# Design review: a minibinder against a Nocardia beta/gamma crystallin

The target is a beta/gamma crystallin from Nocardia.

Target sequence: MTRSALRRTVAMIGAGGALAGAVVAGAGVAAAAEVPAYGNVRYVFCSDVQADNEITYYDALGKRDEVVTLTDPMEGDRWCRNVDAFFVKKSYIWSAIAHPEARYAYAAVYVNGKLVARDEDRSTYGYASAHAM

Starting binder sequence: NLRRQWEEAKRRAEDLYERLKAMGALSLPPPPGGGKGPFRNNFKAPAAARPDLREYFALVRKLKRLKAAIEAQ

The two are predicted to dock like this:
């Protein structure tokens, strides 16, 4: 938990899911995931496993949960995919990617072209997930 | 012209947002504590909201295009 204090992204260990976000919301980087009304958002998702990635993000309809194949090859035997969204109302958003067989995961959020949140996981447990807030 | 289209689309989209929100048809952000566990969401909008959702999504795309066009001037 404290070992990621040198980065602006805090790696959360969540068993139930509901408790981890409260810590991030209180960490003084809450504005990092804020989207102004009529804001453009780009989510970046990466993994070392190409298929069957579970992703979460937000768009104008709300929370989206999808299983996707990552389409963009990257160096280091990794793949990425972008998702674009546009918002009518001011929103607080986050994104996530997970795969139980992944050993690398990356999630990032850009608002109006500016990186506002990211997370990276190089797990050794055979399961990696990243949660950009 | 572009500014007028923007204001018209904006007004309609905001009205639809409020109506869809009142119908419970949006899965609104942010949930507290989006943990690293399962991310599945079983949310389904009411069938009665489908026409408004369709129009709202079309307006969202239109507003995105209009914003880009206005910023390019």
């Amino acid at each position: 938990m404290t070992r990621s204090a040198l980065r602006r992204t805090v790696a959360m260990i969540g068993a139930g899911g509901a408790l981890a976000g409260a810590v991030v919301a209180g960490a003084g980087v809450a504005a990092a995931a804020e989207v102004p009304a009529y804001g453009n958002v780009r989510y970046v998702f990466c993994s070392d496993v190409q298929a069957d990635n579970e992703i979460t993000y937000y768009d104008a309809l709300g929370k989206r949960d999808e299983v996707v194949t990552l389409t963009d090859p990257m160096e280091g035997d990794r793949w990425c995919r972008n998702v674009d969204a546009f918002f009518v109302k001011k929103s607080y958003i986050w994104s996530a990617i997970a795969h139980p067989e992944a050993r690398y995961a990356y999630a990032a959020v850009y608002v109006n072209g500016k990186l506002v949140a990211r997370d990276e996981d190089r797990s050794t447990y055979g399961y990696a997930s990243a949660h950009a807030m | 012209n572009l500014r007028r289209q923007w204001e018209e689309a904006k007004r309609r989209a905001e009205d639809l947002y409020e109506r869809l929100k009142a119908m419970g048809a949006l899965s609104l952000p942010p949930p507290p504590g989006g943990g690293k566990g399962p991310f599945r969401n079983n949310f389904k909008a009411p069938a009665a909201a489908r026409p408004d959702l369709r129009e709202y999504f079309a307006l969202v795309r239109k507003l995105k295009r209009l914003k880009a066009a206005i910023e390019a001037q």

All structures and binding effects here are computed rather than measured, and they may be mistaken.

## 1. K36W

K36, in a loop of the binder, only grazes target H131. As a result of K36W, predicted affinity decreases, and the starting design remains the parent. The mutant cannot be placed reliably on the target, so no contacts explain the loss. A bulky indole may suit this glycine-rich stretch less well than a flexible lysine.

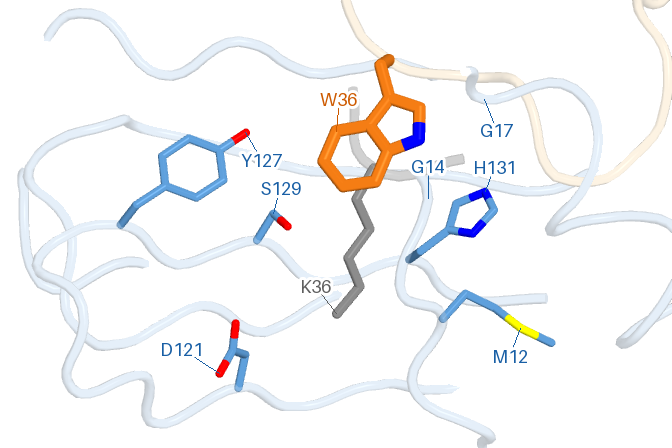
K36W is overlaid on the parent's pose, with the old side chain in gray, the new one in orange, and target residues including Y127, S129 and H131 in blue. Each close-up shows one of several predicted models, with close polar atoms joined by dashes; some don't hold up in repeat predictions, and the text doesn't count them.

## 2. K10W

In the binder's first helix, K10 lies against target Y38. Consider K10W, which is predicted to worsen binding and is not kept. No dependable bound pose emerges. Lysine can lay its slender chain along an aromatic ring while keeping its charge in water, an arrangement that tryptophan probably cannot reproduce.

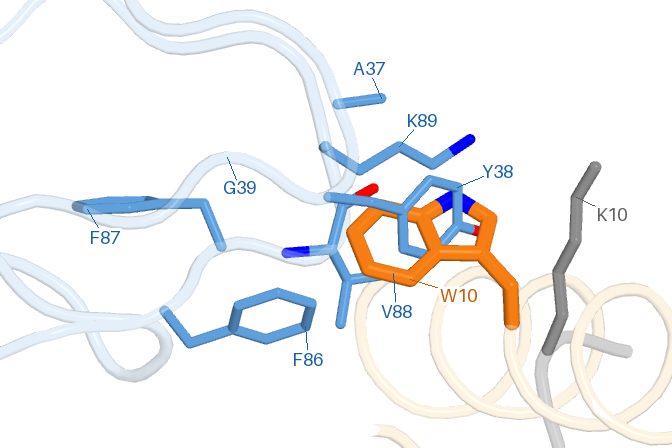
K10W is laid onto the parent's pose, with target Y38, F86, V88 and K89.

## 3. K10L

K10L puts a compact hydrophobic residue in place of the binder lysine that rests on target Y38. The binder carrying it is expected to underperform the parent, so K10 stays. Its position on the target is uncertain. Leucine is much smaller than tryptophan, which suggests that bulk alone is not the difficulty.

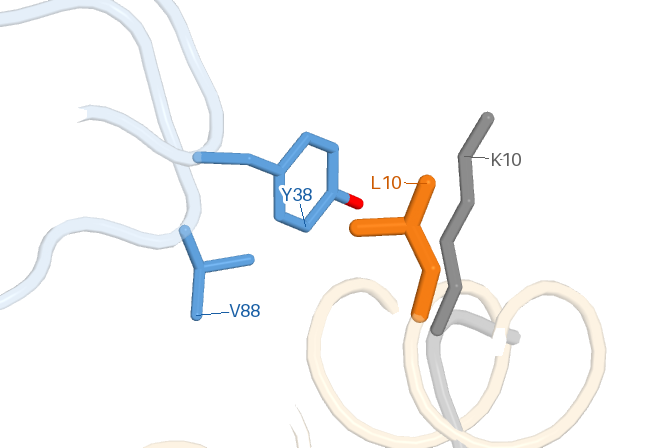
K10L is superimposed on the parent's pose beside target Y38 and V88.

## 4. G33R

Binder G33 is a loop residue with no lasting target contact. With G33R, predicted affinity roughly holds, and the parent is unchanged. The arginine only brushes target V29. Elsewhere, binder S27 stops packing against target K63, and binder R40 loses its salt bridge to target E54. Neither interaction appears essential in this background.

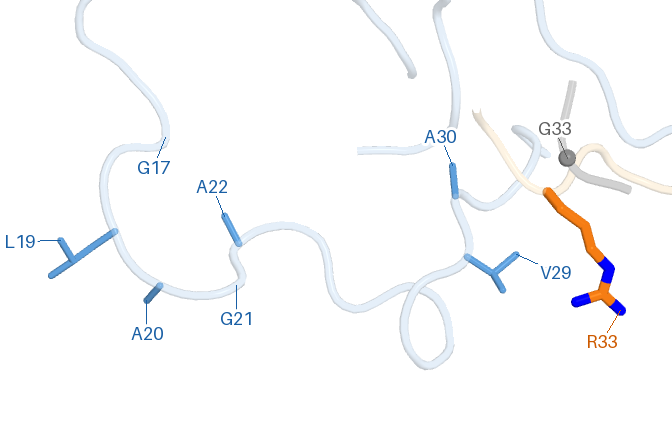
G33R is shown with target L19, A20, V29 and A30.

## 5. K10I

Consider K10I, which replaces the binder lysine beside target Y38 with a beta-branched hydrophobic residue. It is modelled to weaken binding and is set aside. The mutant has no well-defined pose. Isoleucine is less suited to a helix than lysine, but the feature it shares with leucine and tryptophan, the absence of a long, positively charged side chain, is the likelier cause.

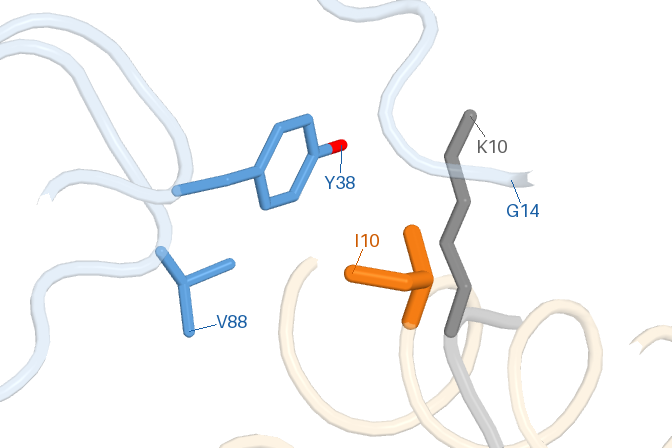
K10I appears with target G14, Y38 and V88.

## 6. K36E

K36E reverses the charge of the binder loop lysine that lightly touches target H131. This mutant is predicted to bind less well than the parent and is dropped. Its bound arrangement is unresolved. Since aromatic and acidic replacements both fall short, the lysine may contribute more than its faint contact implies.

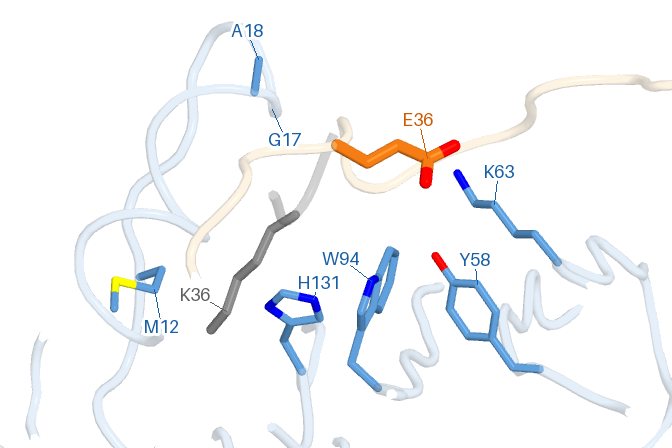
K36E is overlaid on the parent's pose among target Y58, K63, W94 and H131.

## 7. S27N

Binder loop residue S27 forms backbone-to-backbone hydrogen bonds with target L61 and K63 and sits against target G62 and K63. As a result of S27N, predicted affinity increases greatly, and this mutant becomes the parent.

N27 keeps those contacts and adds a side-chain hydrogen bond to the backbone of target K63. The asparagine amide reaches farther than the serine hydroxyl, and it plausibly helps secure the binder where a target loop runs into a strand.

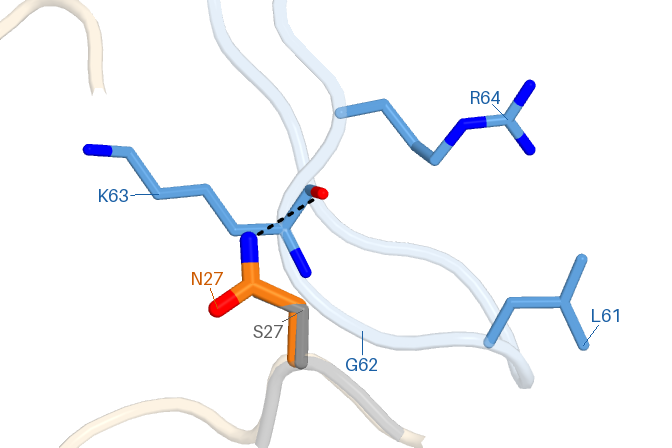
S27N is shown alongside target L61, G62, K63 and R64.

## 8. L63D

In the binder's second helix, L63 rests against target F86. Consider L63D, which is expected to impair binding severely and is not carried forward. No trustworthy pose is available. Aspartate is shorter than leucine and costly to remove from water, so it is probably a poor partner for the nonpolar ring of F86.

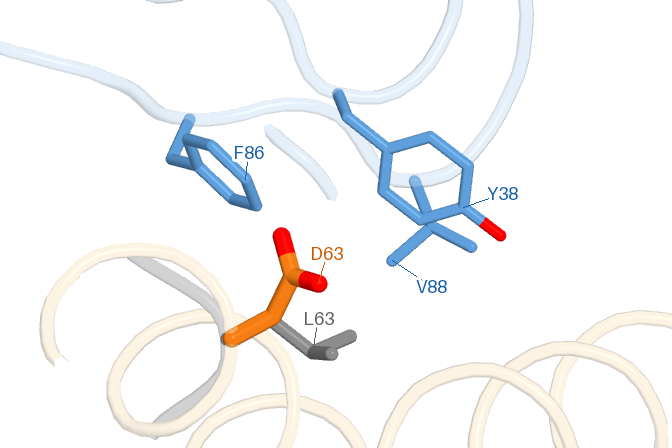
L63D is laid onto the parent's pose near target Y38, F86 and V88.

## 9. Y56V

Binder Y56, also in the second helix, covers target A60, L61 and V88. The binder carrying Y56V falls far behind the parent in predicted binding, so Y56 is retained. The mutant does not settle convincingly on the target. Valine is hydrophobic, but it is presumably too short to span this patch as the tyrosine ring does.

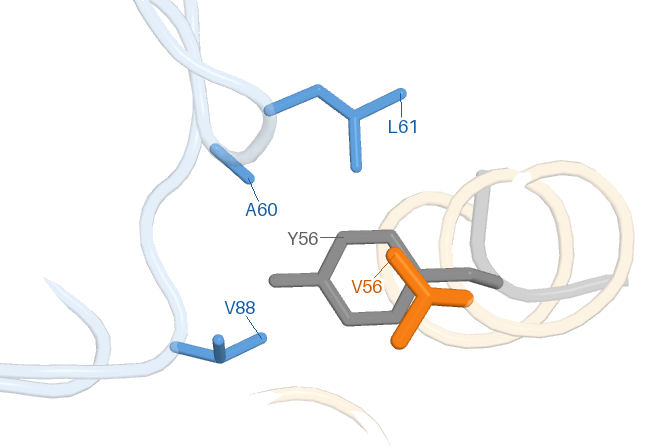
Y56V is shown with target A60, L61 and V88.

## 10. P29E

P29, in the binder's loop, leans on target Y58. As a result of P29E, computed affinity rises sharply. The mutant becomes the parent, which now carries S27N and P29E.

E29 hydrogen-bonds to target Y58 through its backbone. The neighbouring prolines take over the packing, with binder P30 against target Y92 and binder P31 against target Y58 and Y92, while binder N27 gives up its contact with target G62. Proline restricts the backbone and lacks an amide hydrogen, so replacing it may let the loop fit these aromatic rings better. The contacts show no direct role for the glutamate's charge.

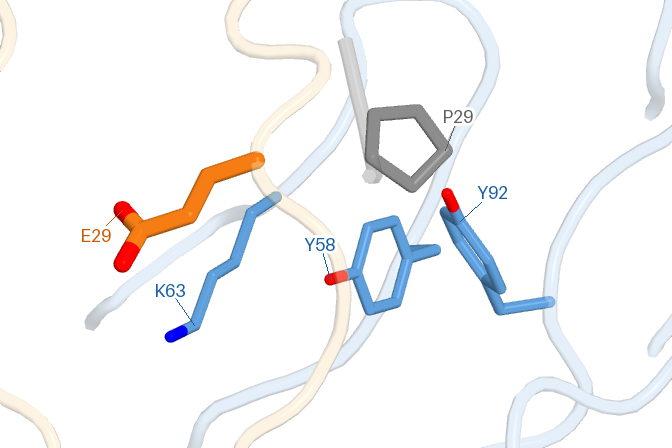
P29E appears with target Y58, K63 and Y92.

## 11. E14W

From the first helix, binder E14 makes a hydrogen bond to target Y38. Consider E14W, which is predicted to make binding much weaker and leaves the parent in place. The modelled complex is too uncertain to interpret. A carboxylate readily accepts a hydrogen bond from a tyrosine hydroxyl, whereas an indole cannot fill that role and may also crowd the site.

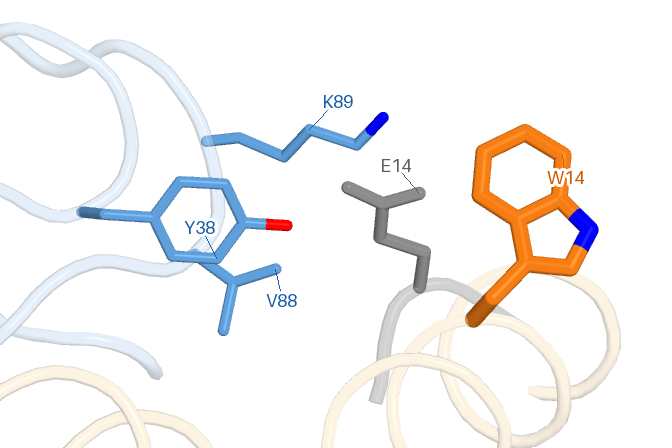
E14W is superimposed on the parent's pose with target Y38, V88 and K89.

## 12. K10E

K10E reverses the charge of the first-helix lysine, which still lies against target Y38. The binder carrying it is predicted to underperform the parent by a wide margin and is not kept.

E10 both touches and hydrogen-bonds to target Y38, but the pose shifts. Binder F39 gains a backbone hydrogen bond to target K63, and binder K67 comes to rest on target Y38. Meanwhile, binder E14 loses its bond to Y38, and binder A13 and P30 leave target V88 and Y92, respectively. E10 may compete with E14, one helical turn away, for the same tyrosine, gaining a local bond at the expense of the wider fit.

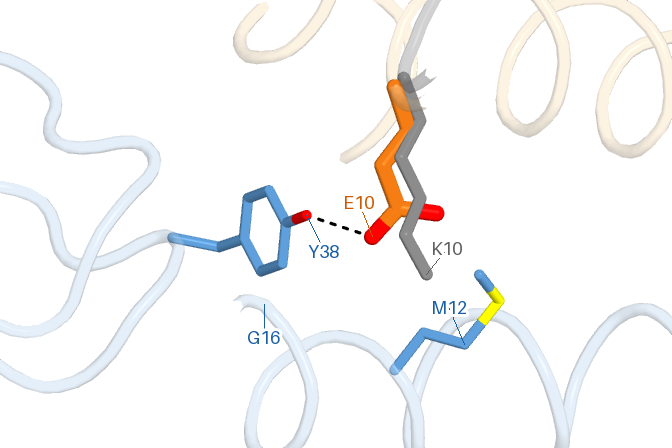
K10E is shown with the parent laid onto the mutant's pose, near target M12, G16 and Y38.

## 13. K10I with N27 and E29

K10I again replaces the binder lysine next to target Y38, this time in the parent with the altered loop. As a result, predicted affinity decreases steeply, and K10 stays.

I10 still contacts target Y38. However, binder P30, P31 and K67 lose their packing against target Y92, Y58 and F86, respectively. Touching Y38 is apparently not enough, and lysine may help set an orientation that supports distant contacts.

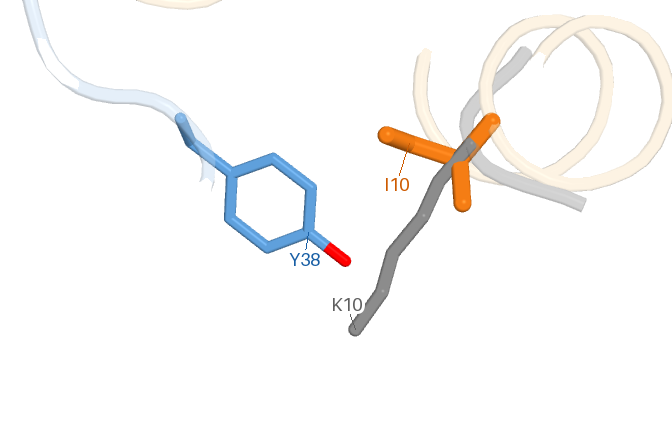
K10I is shown beside target Y38.

## 14. F57A

Binder F57, in the second helix, lies against target L61. Consider F57A, which is expected to leave binding about the same and is not adopted. A57 makes no persistent target contact. Binder N27 regains its packing with target G62, while binder K36 loses a contact with target Y127 that the parent has. The phenyl ring seems dispensable, perhaps because other binder residues also engage L61.

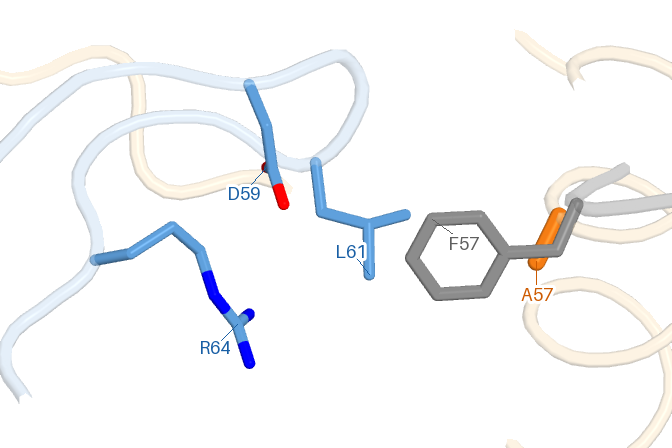
F57A appears with target D59, L61 and R64.

## 15. E29Y

Binder E29 bonds to target Y58 through the loop backbone. The binder carrying E29Y trails the parent badly in predicted binding, so E29 is kept. No reliable pose shows why. Tyrosine has a backbone amide hydrogen just as glutamate does, so removing proline is unlikely to be the whole benefit of P29E. The size or polarity of the side chain probably matters too.

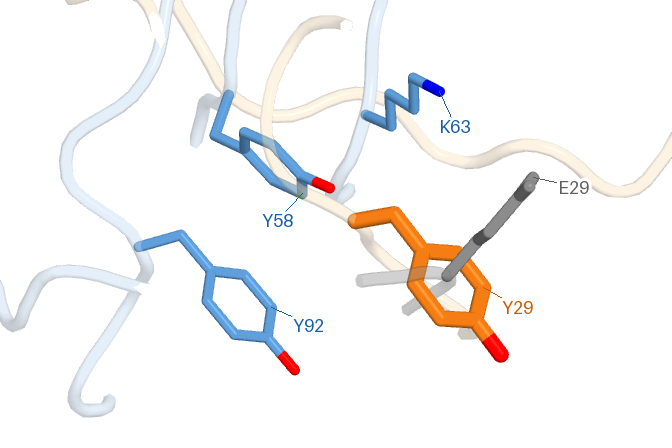
E29Y is overlaid on the parent's pose with target Y58, K63 and Y92.

## 16. N27S

Binder N27 pairs its backbone with those of target L61 and K63 and also rests against K63. N27S restores the starting serine while keeping E29. As a result, modelled affinity drops greatly, and the parent retains N27.

S27 preserves the backbone bonds and touches target G62 and K63, while binder E29 gains packing and a salt bridge with target K63. These contacts do not explain the loss, particularly as the extra hydrogen bond first seen with N27 is not evident in this parent. Even so, the predictions strongly prefer asparagine to serine with either proline or glutamate at binder position 29.

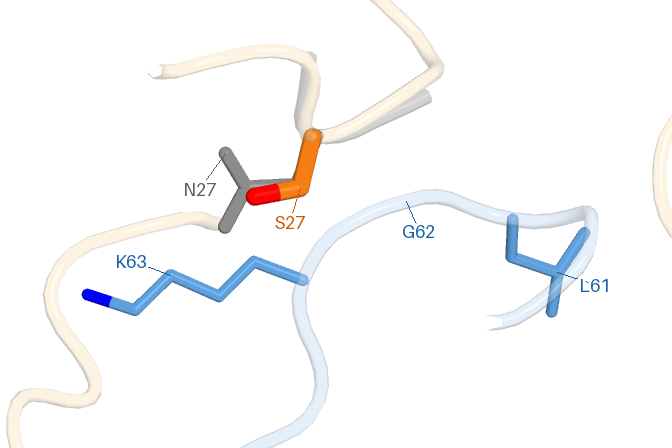
N27S is shown alongside target L61, G62 and K63.

## 17. N41S

Binder loop residue N41 uses its backbone to hydrogen-bond to target D65. Consider N41S, which is predicted to have little effect on binding and does not replace the parent. S41 keeps the bond, which probably depends little on the side chain. Binder F39 gains a backbone hydrogen bond to target K63 and a contact with target H131, while binder K36 comes away from target Y127.

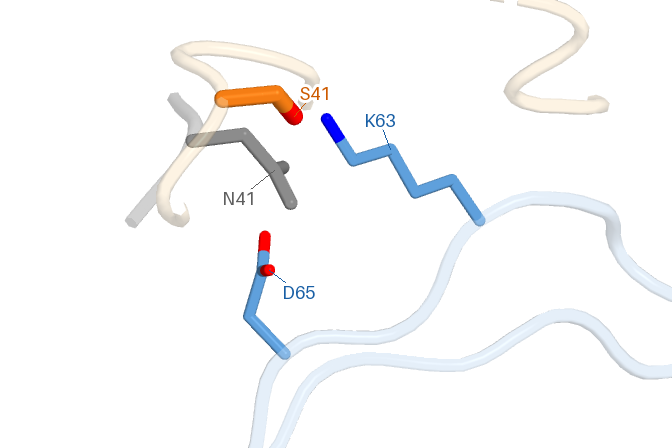
N41S appears with target K63 and D65.

## 18. R40Q

In this parent, binder loop residue R40 makes only glancing contact with target E54 and D65. The binder carrying R40Q is predicted to underperform the parent, so R40 stays.

Q40 has no stable target contact. Binder P30 gains a backbone hydrogen bond to target Y58, binder P38 meets target A96, and binder K36 leaves target Y127. F57A and N41S lose that same K36 contact without a clear cost, so a likelier cause is the loss of arginine's general attraction to the acidic patch.

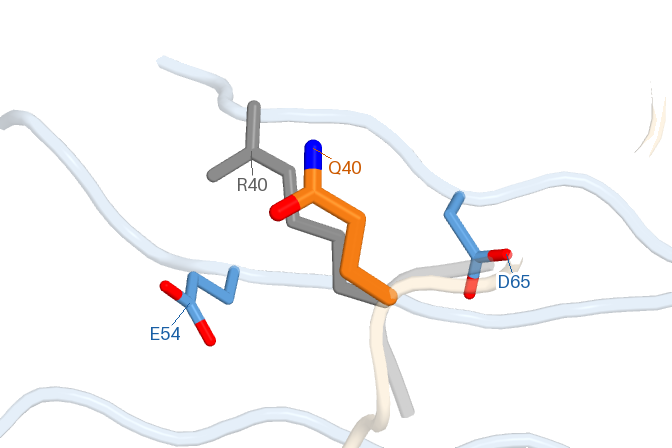
R40Q is shown with target E54 and D65.

## The best design and what the target favors

The best design in the series carries S27N and P29E, and it is predicted to bind far better than the starting binder, with a confidently modelled interface.

Its sequence: NLRRQWEEAKRRAEDLYERLKAMGALNLEPPPGGGKGPFRNNFKAPAAARPDLREYFALVRKLKRLKAAIEAQ

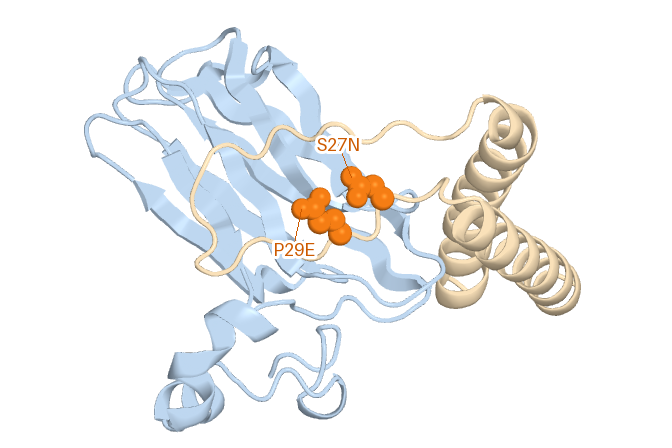
The whole complex is shown with the target in pale blue, the binder in pale orange, and the side chains from S27N and P29E as orange spheres.

The predictions favor a binder whose helices cover target Y38, F86, V88 and A60. In the first helix, they favor lysine at position 10 over every hydrophobic or acidic replacement tried, and a hydrogen-bonding glutamate at 14 over tryptophan. In the second, they favor a large aromatic residue at 56 and a hydrophobic one at 63. Binder W6, A13, Y17, E18, V60, K64 and K67 also contact the target, but their preferences are untested.

In the binder's loop, the predictions favor asparagine at 27, where the backbone pairs with target L61 and K63. They favor glutamate over proline or tyrosine at 29, with binder P30 to P32 lying across the aromatic patch of target Y58, Y92 and W94. Binder F39, also untested, covers target T56, A96 and Y127. The basic residues at binder positions 36 and 40 appear worth keeping even where their contacts look slight, while G33R, F57A and N41S are each tolerated without a clear gain.

The models disfavor shrinking binder Y56, putting an acid at binder position 63 against target F86, introducing bulky aromatics at binder positions 10, 14, 29 or 36, and removing the positive charge at 10, 36 or 40. A new hydrogen bond or salt bridge does not by itself signal better predicted binding, as K10E and N27S show.